The target was a lysozyme from Gammaproteobacteria: MQISEKGLKKLKIYEGCSLTAYLCPARVWTIGYGHTRGVKPGDAITDEQATQFLLEDLAPVYLTIESNVKVPLTQGQFDALCSFIFNCGAGAFVRSTLLKKLNACDYKGAANEFMRWNQAGGRILPGLDARRASERTMFLS

The starting antibody Fv, numbered sequentially along each chain, was: VH: EVQLQESGPSLVKPSQTLSLTCSVTGDSITRGFWSWIRKFPGNKLEYMGYIMYSGSPFYHPSLKSRISITRDTSKNQYYLQLNSVTTEDTATYYCASLSRYVWGAGTTVTVSS VL: DIVLTQSPATLSVTPGDSVSLSCRASQSVNEDLHWYQQKSHESPRLLIKYAAFKQSGIPSRFSGSGSGTDFTLSINSVETEDFGMYFCQQDSSRLFTFGGGTKLEIK

The predicted pose of the binder on its target:
């Protein structure tokens, strides 16, 4: 299974896009939808290249799902997990109560766990709340 | 339990194509990520590429012009073809499931005249 | 390519010694770092996934730590069965890579 066009469109909205290389707060050269690998100062890309980098950067996310989710997923559930893992990281997902509930076939319980992931640096961020709510809606669709 | 088994020639001449088969039991290759990895003399590991459950392959950029990874889902097998080999391609070749963290036993291939 | 640098290349110890094996990434791999052991004439065996998740059946003397760029595999009180090669591997990016390995050998 891979991210749907609808899921990809949602992910693009949340990640934002830069067509020129910039230095992120962690001092890592970044371009496109958060792509860092091989990025140099002065790099510039097209929208098509940014989408291609995003699709490439989803391959590790797909591997994370295939390795750790032991229950069937709908397309909406898969898309929601892709967006969640892309944002929060594979390690966070693997350690999460979301994954534990999901693998126990508690899909509704897993859906509700998205809302717990609304902080960065110990602060609740309203943008993460909105993203988690959208991901929960996608998971339940 | 998932098991992977490599098969193919142990000796290949320079400029020929190296062809290997990985036979998978205990899981379907229509799920997960299925890779080829090689270990050179001196114990260096190189990740060569994979074929994912969709059938889409990915190749290490240094090998992209010479490598092909394909599959036959009806046989539950996947394949490596490495074209135009040289003595630098002498290695032990492993097939491996990346999603299950399971490797085959490996097959040593020598490229020599 | 994300380069994984393992050090030391060779570590000679007496059984009972405690050791730490280092893996340093050329850029952050977050926690997407895994440790394999390969003994002579065997295929690699996964020890630790996601930096610190010990696999079922792996002895308690093994542990993993780290995140970002610096990772450590620790072995408390090395046993004779632990000698062999140790590799780190990352799957943070589409191009998966291995470290150069550390050979753990008897002194």
């Amino acid at each position: 299974m891979q991210i749907s066009e609808k899921g990809l469109k949602k992910l693009k909205i949340y990640e934002g896009c830069s067509l020129t290389a910039y230095l992120c707060p962690a001092r890592v050269w970044t371009i496109g939808y958060g792509h860092t690998r091989g990025v140099k100062p002065g790099d510039a890309i097209t929208d098509e290249q940014a989408t291609q980098f995003l699709l490439e950067d989803l391959a590790p996310v797909y591997l994370t799902i295939e390795s750790n989710v032991k229950v069937p997923l709908t397309q909406g559930q898969f898309d929601a997990l892709c967006s969640f893992i892309f944002n929060c990281g594979a390690g966070a997902f693997v350690r999460s109560t979301l994954l534990k509930k999901l693998n126990a076939c508690d899909y509704k319980g897993a859906a509700n766990e998205f809302m717990r992931w609304n902080q960065a640096g110990g602060r609740i961020l309203p943008g993460l709340d909105a993203r988690r709510a959208s991901e929960r809606t996608m998971f339940l669709s | 339990e998932v098991q992977l088994q490599e098969s193919g020639p142990s000796l290949v001449k320079p400029s020929q194509t190296l062809s290997l088969t990985c036979s998978v039991t205990g899981d379907s290759i229509t799920r997960g990520f299925w890779s080829w990895i090689r270990k050179f003399p001196g114990n260096k590991l190189e990740y060569m590429g994979y074929i994912m459950y969709s059938g889409s392959p990915f190749y290490h950029p240094s090998l992209k012009s010479r490598i092909s990874i394909t599959r036959d889902t009806s046989k539950n097998q996947y394949y490596l073809q490495l074209n135009s080999v040289t003595t630098e391609d002498t290695a032990t070749y492993y097939c491996a499931s990346l999603s299950r963290y399971v490797w085959g036993a490996g097959t040593t291939v020598t490229v020599s005249s | 390519d994300i380069v994984l640098t393992q050090s030391p290349a060779t570590l000679s110890v007496t059984p009972g010694d405690s050791v730490s094996l280092s893996c340093r990434a050329s850029q952050s791999v977050n926690e997407d770092l895994h440790w394999y052991q390969q003994k002579s004439h065997e295929s690699p065996r996964l020890l630790i996934k996601y930096a610190a998740f010990k696999q079922s059946g792996i002895p308690s003397r093994f542990s993993g730590s780290g995140s970002g760029t610096d990772f450590t595999l620790s072995i408390n009180s090395v046993e004779t069965e632990d000698f062999g090669m140790y590799f780190c591997q990352q799957d943070s990016s589409r191009l998966f890579t291995f470290g150069g390995g550390t050979k753990l050998e008897i002194k």

All structures and binding effects described here were predicted by computation, and none was measured.

## Candidate 1

The first candidate combined heavy-chain F58Y with light-chain A52D. F58, in CDR-H2, had no lasting contact with the target, while A52, in CDR-L2, only grazed target R95.

Predicted affinity was higher, and this became the running best. Y58 made no consistent contact either, but D52 formed a salt bridge with R95, and light-chain K49 gained a hydrogen bond to target N68. Pairing an acid with the arginine was the likeliest explanation, although neither mutation was tried alone.

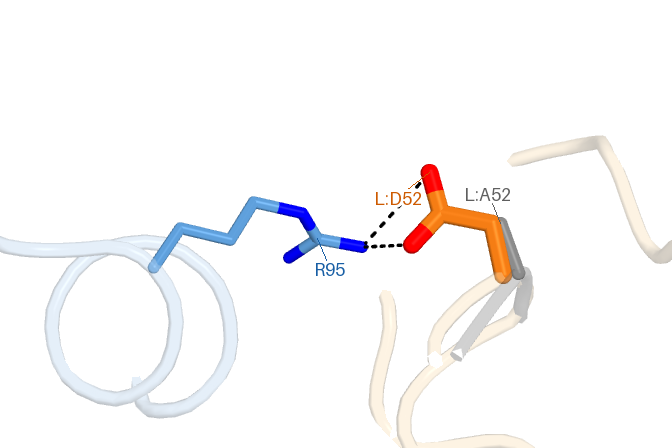
Light-chain A52D is shown beside target R95, with the old side chain gray, the new one orange and target residues blue. Here and below, any dashes link polar atoms that lie close in one sampled model; a bond that most other predictions lack is treated as absent in the text.

## Candidate 2

Next came light-chain R94K, in CDR-L3. The arginine had packed against target E56 and A59 and formed a salt bridge with E56.

The calculation strongly disfavored the mutation. Lysine kept the salt bridge and the packing on E56 but lost A59. Positive charge was apparently not enough here, and covering the small, nonpolar alanine may have mattered more.

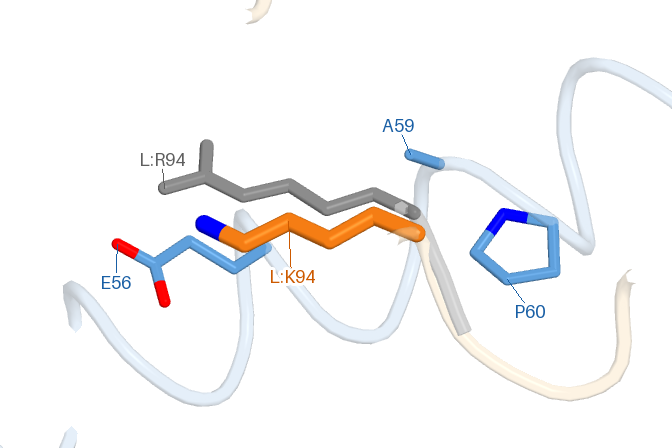
Light-chain R94K is shown with target E56, A59 and P60.

## Candidate 3

This candidate joined heavy-chain F33L to light-chain Q27L/R94K/F96Y. F33, in CDR-H1, had rested on target Y62 and L63, and F96, in CDR-L3, on L63. Q27 had only brushed target R37, while R94 had engaged E56 and A59.

Predicted affinity was much lower, and the complex could not be modelled reliably. R94K had already been costly alone. Altering both phenylalanines around L63 may have added to the damage, but the effects could not be separated.

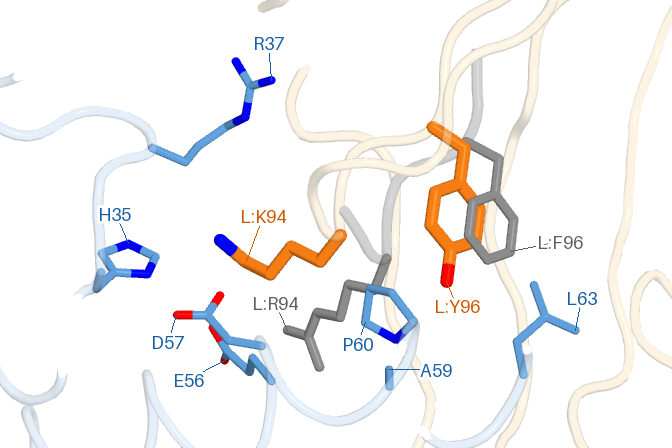
Light-chain R94K/F96Y is shown with target residues including R37, E56, A59, P60 and L63.

## Candidate 4

Heavy-chain M52Y replaced a CDR-H2 methionine that had packed against target Y62.

The mutation was predicted to impair binding severely. Tyrosine still lay against Y62, and heavy-chain Y53 picked up target Q2. However, Y53 lost its packing on target E66, and heavy-chain G32 lost its backbone hydrogen bond to that residue. In this setting, the rigid ring seemed to disturb its neighbors without making hydrogen bonds of its own.

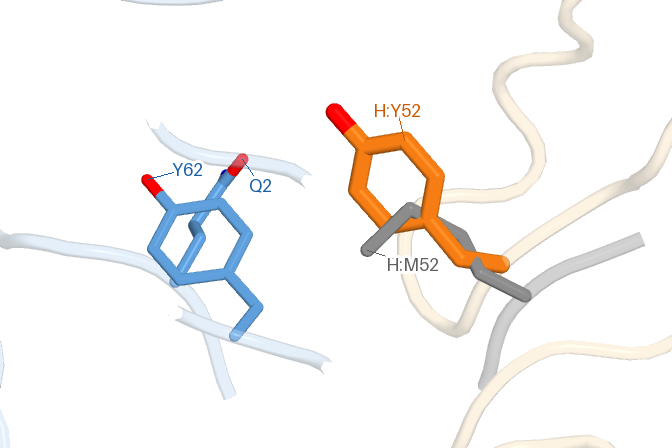
Heavy-chain M52Y is shown with target Q2 and Y62.

## Candidate 5

Light-chain Y50M/D52Q altered two CDR-L2 residues. Y50 had hydrogen-bonded to target N68, packed on A90 and V94, and made a backbone hydrogen bond with R95. D52 had supplied a salt bridge to R95.

The pair was predicted to be very harmful, and no dependable binding geometry emerged. Methionine lacks tyrosine's ring and hydroxyl, and glutamine lacks aspartate's charge, so either loss could have been responsible.

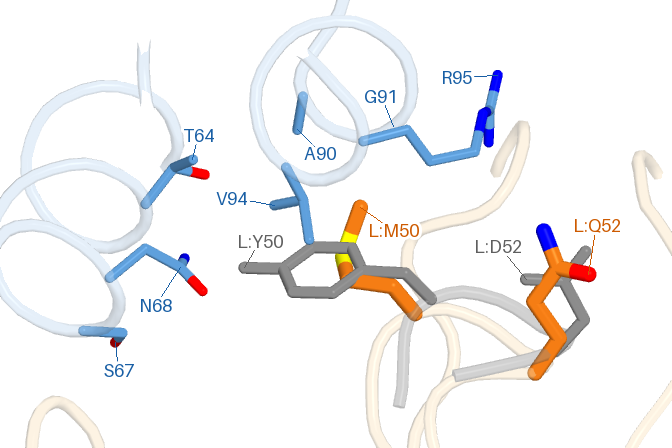
Light-chain Y50M/D52Q is shown with target residues including N68, A90, V94 and R95.

## Candidate 6

Here heavy-chain M52Y/S99T accompanied light-chain D91V/R94L. M52 had touched target Y62, and S99, in CDR-H3, had packed on E66 and S67 with a backbone hydrogen bond to S67. In CDR-L3, D91 had lain against target L63, while R94 had covered E56 and A59 and paired with E56's charge.

The calculation favored the combination, making it the running best. This time Y52 hydrogen-bonded to target E66 and the M1 backbone and packed on Y62 and E66, while heavy-chain G32 and Y53 gave up their hydrogen bonds. T99 packed on E66, and V91 on L63. L94 lost the salt bridge but covered both E56 and A59 and made a backbone hydrogen bond with target R37.

Elsewhere, heavy-chain F33 reached target A59, light-chain F96 reached P60, and light-chain D32 hydrogen-bonded to the G91 backbone. A less charged CDR-L3 plausibly suited the nonpolar helical surface and let Y52 settle differently, though no single mutation could take the credit.

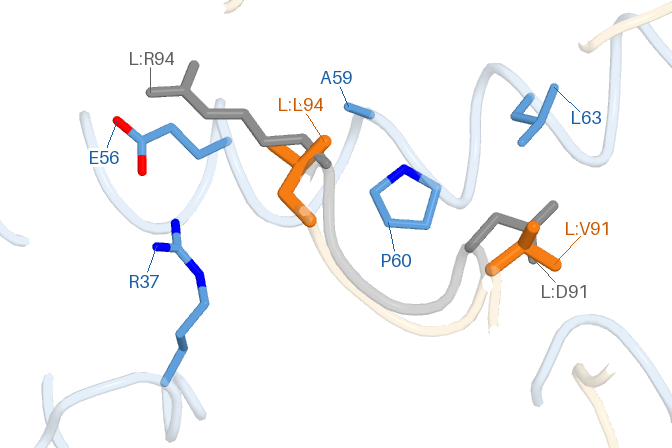
Light-chain D91V/R94L is shown with target R37, E56, A59, P60 and L63.

## Candidate 7

Heavy-chain Y52F removed the hydroxyl from the tyrosine that had hydrogen-bonded to target M1 and E66 and packed on Y62 and E66.

Predicted affinity fell sharply. Phenylalanine touched only target A59, heavy-chain Y53 took back the bond to M1, and light-chain D32 lost its bond to target G91. The hydroxyl appeared to anchor the ring, and its absence was felt across the interface.

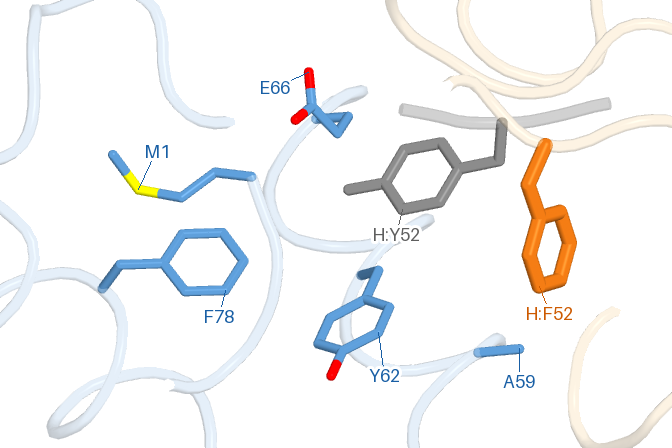
Heavy-chain Y52F is shown with target M1, A59, Y62, E66 and F78.

## Candidate 8

Light-chain D32R reversed a charge in CDR-L1, where the aspartate had hydrogen-bonded to the backbone of target G91.

This was heavily disfavored by the calculation, which found no convincing bound arrangement. Arginine is much longer and cannot accept a hydrogen bond from a backbone amide, so it probably fitted poorly where the short acid had sat.

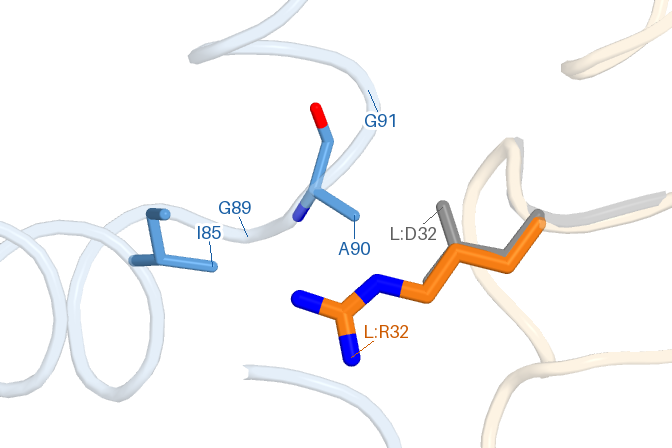
Light-chain D32R, laid onto the earlier design's pose, is shown with target I85, G89, A90 and G91.

## Candidate 9

Light-chain V91N put an amide in place of the valine that had packed against target L63.

The mutation was predicted to be very harmful. Asparagine only skimmed target P60 and L63, and heavy-chain Y52 lost both hydrogen bonds and its packing on Y62. Aspartate had packed here in earlier designs, so polar residues were not excluded outright, but the revised interface seemed to depend on valine's snug, nonpolar fit.

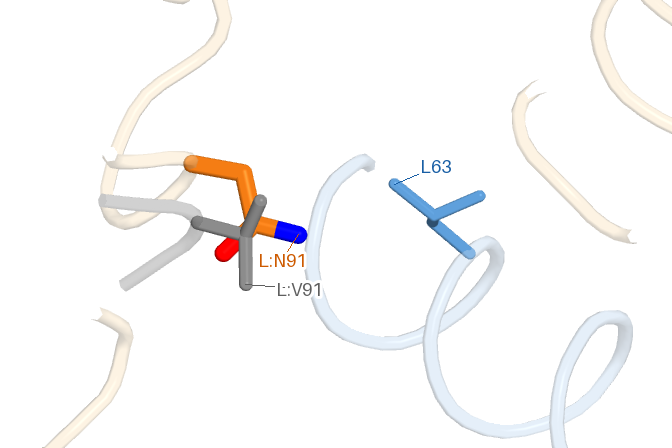
Light-chain V91N is shown with target L63.

## Candidate 10

Heavy-chain Y101R changed a CDR-H3 tyrosine that had made only glancing contact with target S67.

Predicted affinity was far lower. Arginine merely brushed target S67 and N68, and light-chain L94 lost its backbone hydrogen bond to R37. These small differences did not explain so large an effect. The tyrosine may have helped support the antibody's own loop.

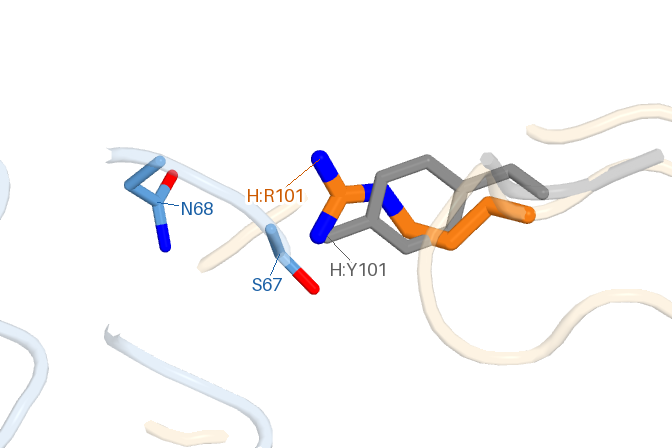
Heavy-chain Y101R is shown with target S67 and N68.

## Candidate 11

Heavy-chain Y52M/Y58F/T99S restored three starting residues, alongside light-chain F96Y. Y52 had engaged target M1, Y62 and E66, Y58 had grazed R37, T99 had packed on E66, and F96 had covered P60 and L63.

Together they were predicted to impair binding greatly, leaving no trustworthy model of the complex. Losing the Y52 hydroxyl was a likely contributor, given candidate 7. F96Y also added a polar group at a nonpolar contact, but it was never tested alone.

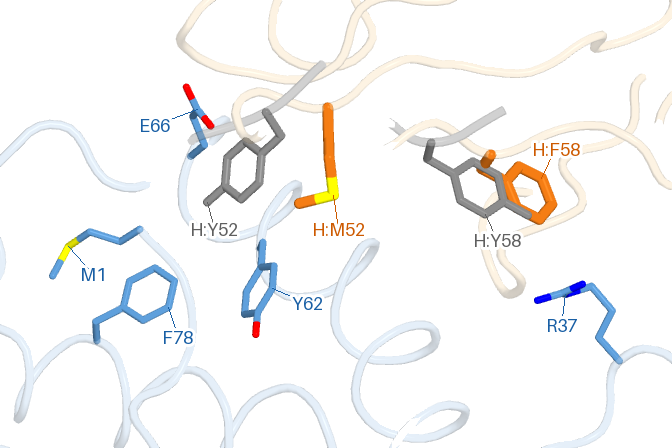
Heavy-chain Y52M/Y58F is shown with target M1, R37, Y62, E66 and F78.

## Candidate 12

This candidate carried heavy-chain G32F/F33Y/L98Q and light-chain D52S. G32 had lightly touched target E66, F33 had packed on A59, Y62 and L63, and L98, in CDR-H3, on L63. D52 had formed the salt bridge with R95.

The calculation strongly disfavored the set and could not place the antibody with confidence. Added bulk at the glycine, new polar groups near L63 and removal of the acid were all plausible causes.

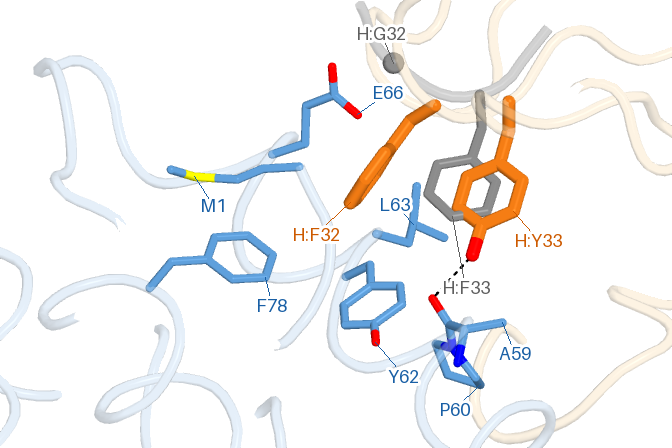
Heavy-chain G32F/F33Y is shown with target residues including A59, Y62, L63 and E66.

## Candidate 13

Heavy-chain G32R/Y101Q replaced two residues at the margins of the interface. G32 had only just reached target E66, and Y101 had grazed S67.

Predicted affinity was lower. R32 hydrogen-bonded to the E66 backbone and heavy-chain Y53 to the backbone of target Q2, while Q101 had no persistent contact. The new bonds may have been outweighed by losing glycine's flexibility or the tyrosine's support, but the contacts did not settle this.

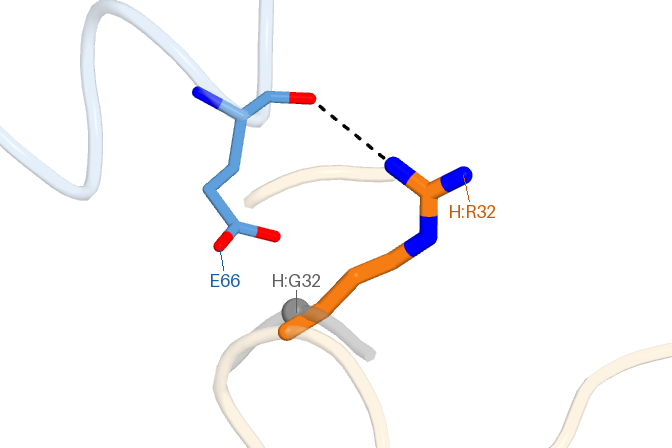
Heavy-chain G32R is shown with target E66.

## Candidate 14

Light-chain F53I exchanged an aromatic ring for a branched aliphatic side chain in CDR-L2. The phenylalanine had packed on target V94 and R95.

The mutation was predicted to be helpful and became the running best. Isoleucine retained only the packing on R95, so the contacts offered no clear explanation. The smaller side chain may simply have fitted better beside the arginine.

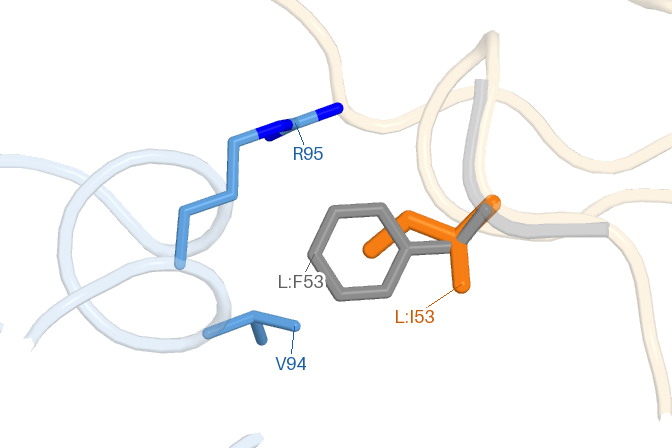
Light-chain F53I is shown with target V94 and R95.

## What the predictions favored

The best design overall was candidate 14, carrying heavy-chain M52Y/F58Y/S99T and light-chain A52D/F53I/D91V/R94L. Its interface was confidently modelled, and its predicted affinity was far higher than at the start.

Its sequence was: VH: EVQLQESGPSLVKPSQTLSLTCSVTGDSITRGFWSWIRKFPGNKLEYMGYIYYSGSPYYHPSLKSRISITRDTSKNQYYLQLNSVTTEDTATYYCASLTRYVWGAGTTVTVSS VL: DIVLTQSPATLSVTPGDSVSLSCRASQSVNEDLHWYQQKSHESPRLLIKYADIKQSGIPSRFSGSGSGTDFTLSINSVETEDFGMYFCQQVSSLLFTFGGGTKLEIK

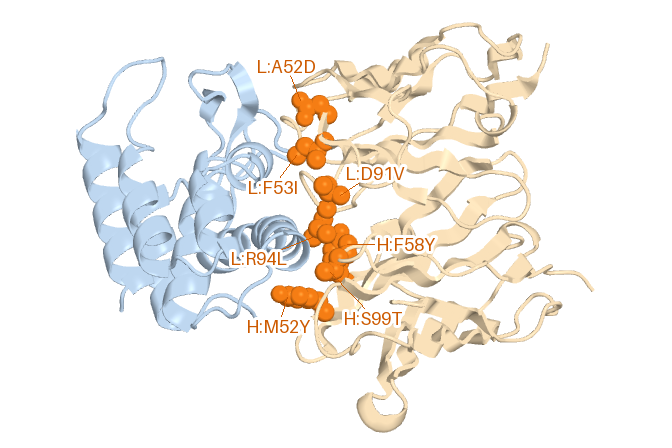
The final complex is shown with the target pale blue, the binder pale orange and side chains that differ from the start as orange spheres.

The predictions favored nonpolar cover for the target's helical patch at A59, P60, Y62 and L63, supplied by heavy-chain F33 and L98 and light-chain V91, L94 and F96. Beside it, they favored heavy-chain Y52 hydrogen-bonding to target M1 and E66, with T99 packed on E66. That tyrosine was favored only in company with other mutations.

Around target N68, G91 and R95, the preferred light-chain partners were a tyrosine at 50, short acids at 32 and 52, and isoleucine over phenylalanine at 53.

The calculations argued against removing the heavy-chain Y52 hydroxyl from this arrangement, placing arginine at light-chain 32 or heavy-chain 101, or using asparagine at light-chain 91. They also disfavored lysine at light-chain 94, where designs that covered target A59 fared better with or without the salt bridge to E56.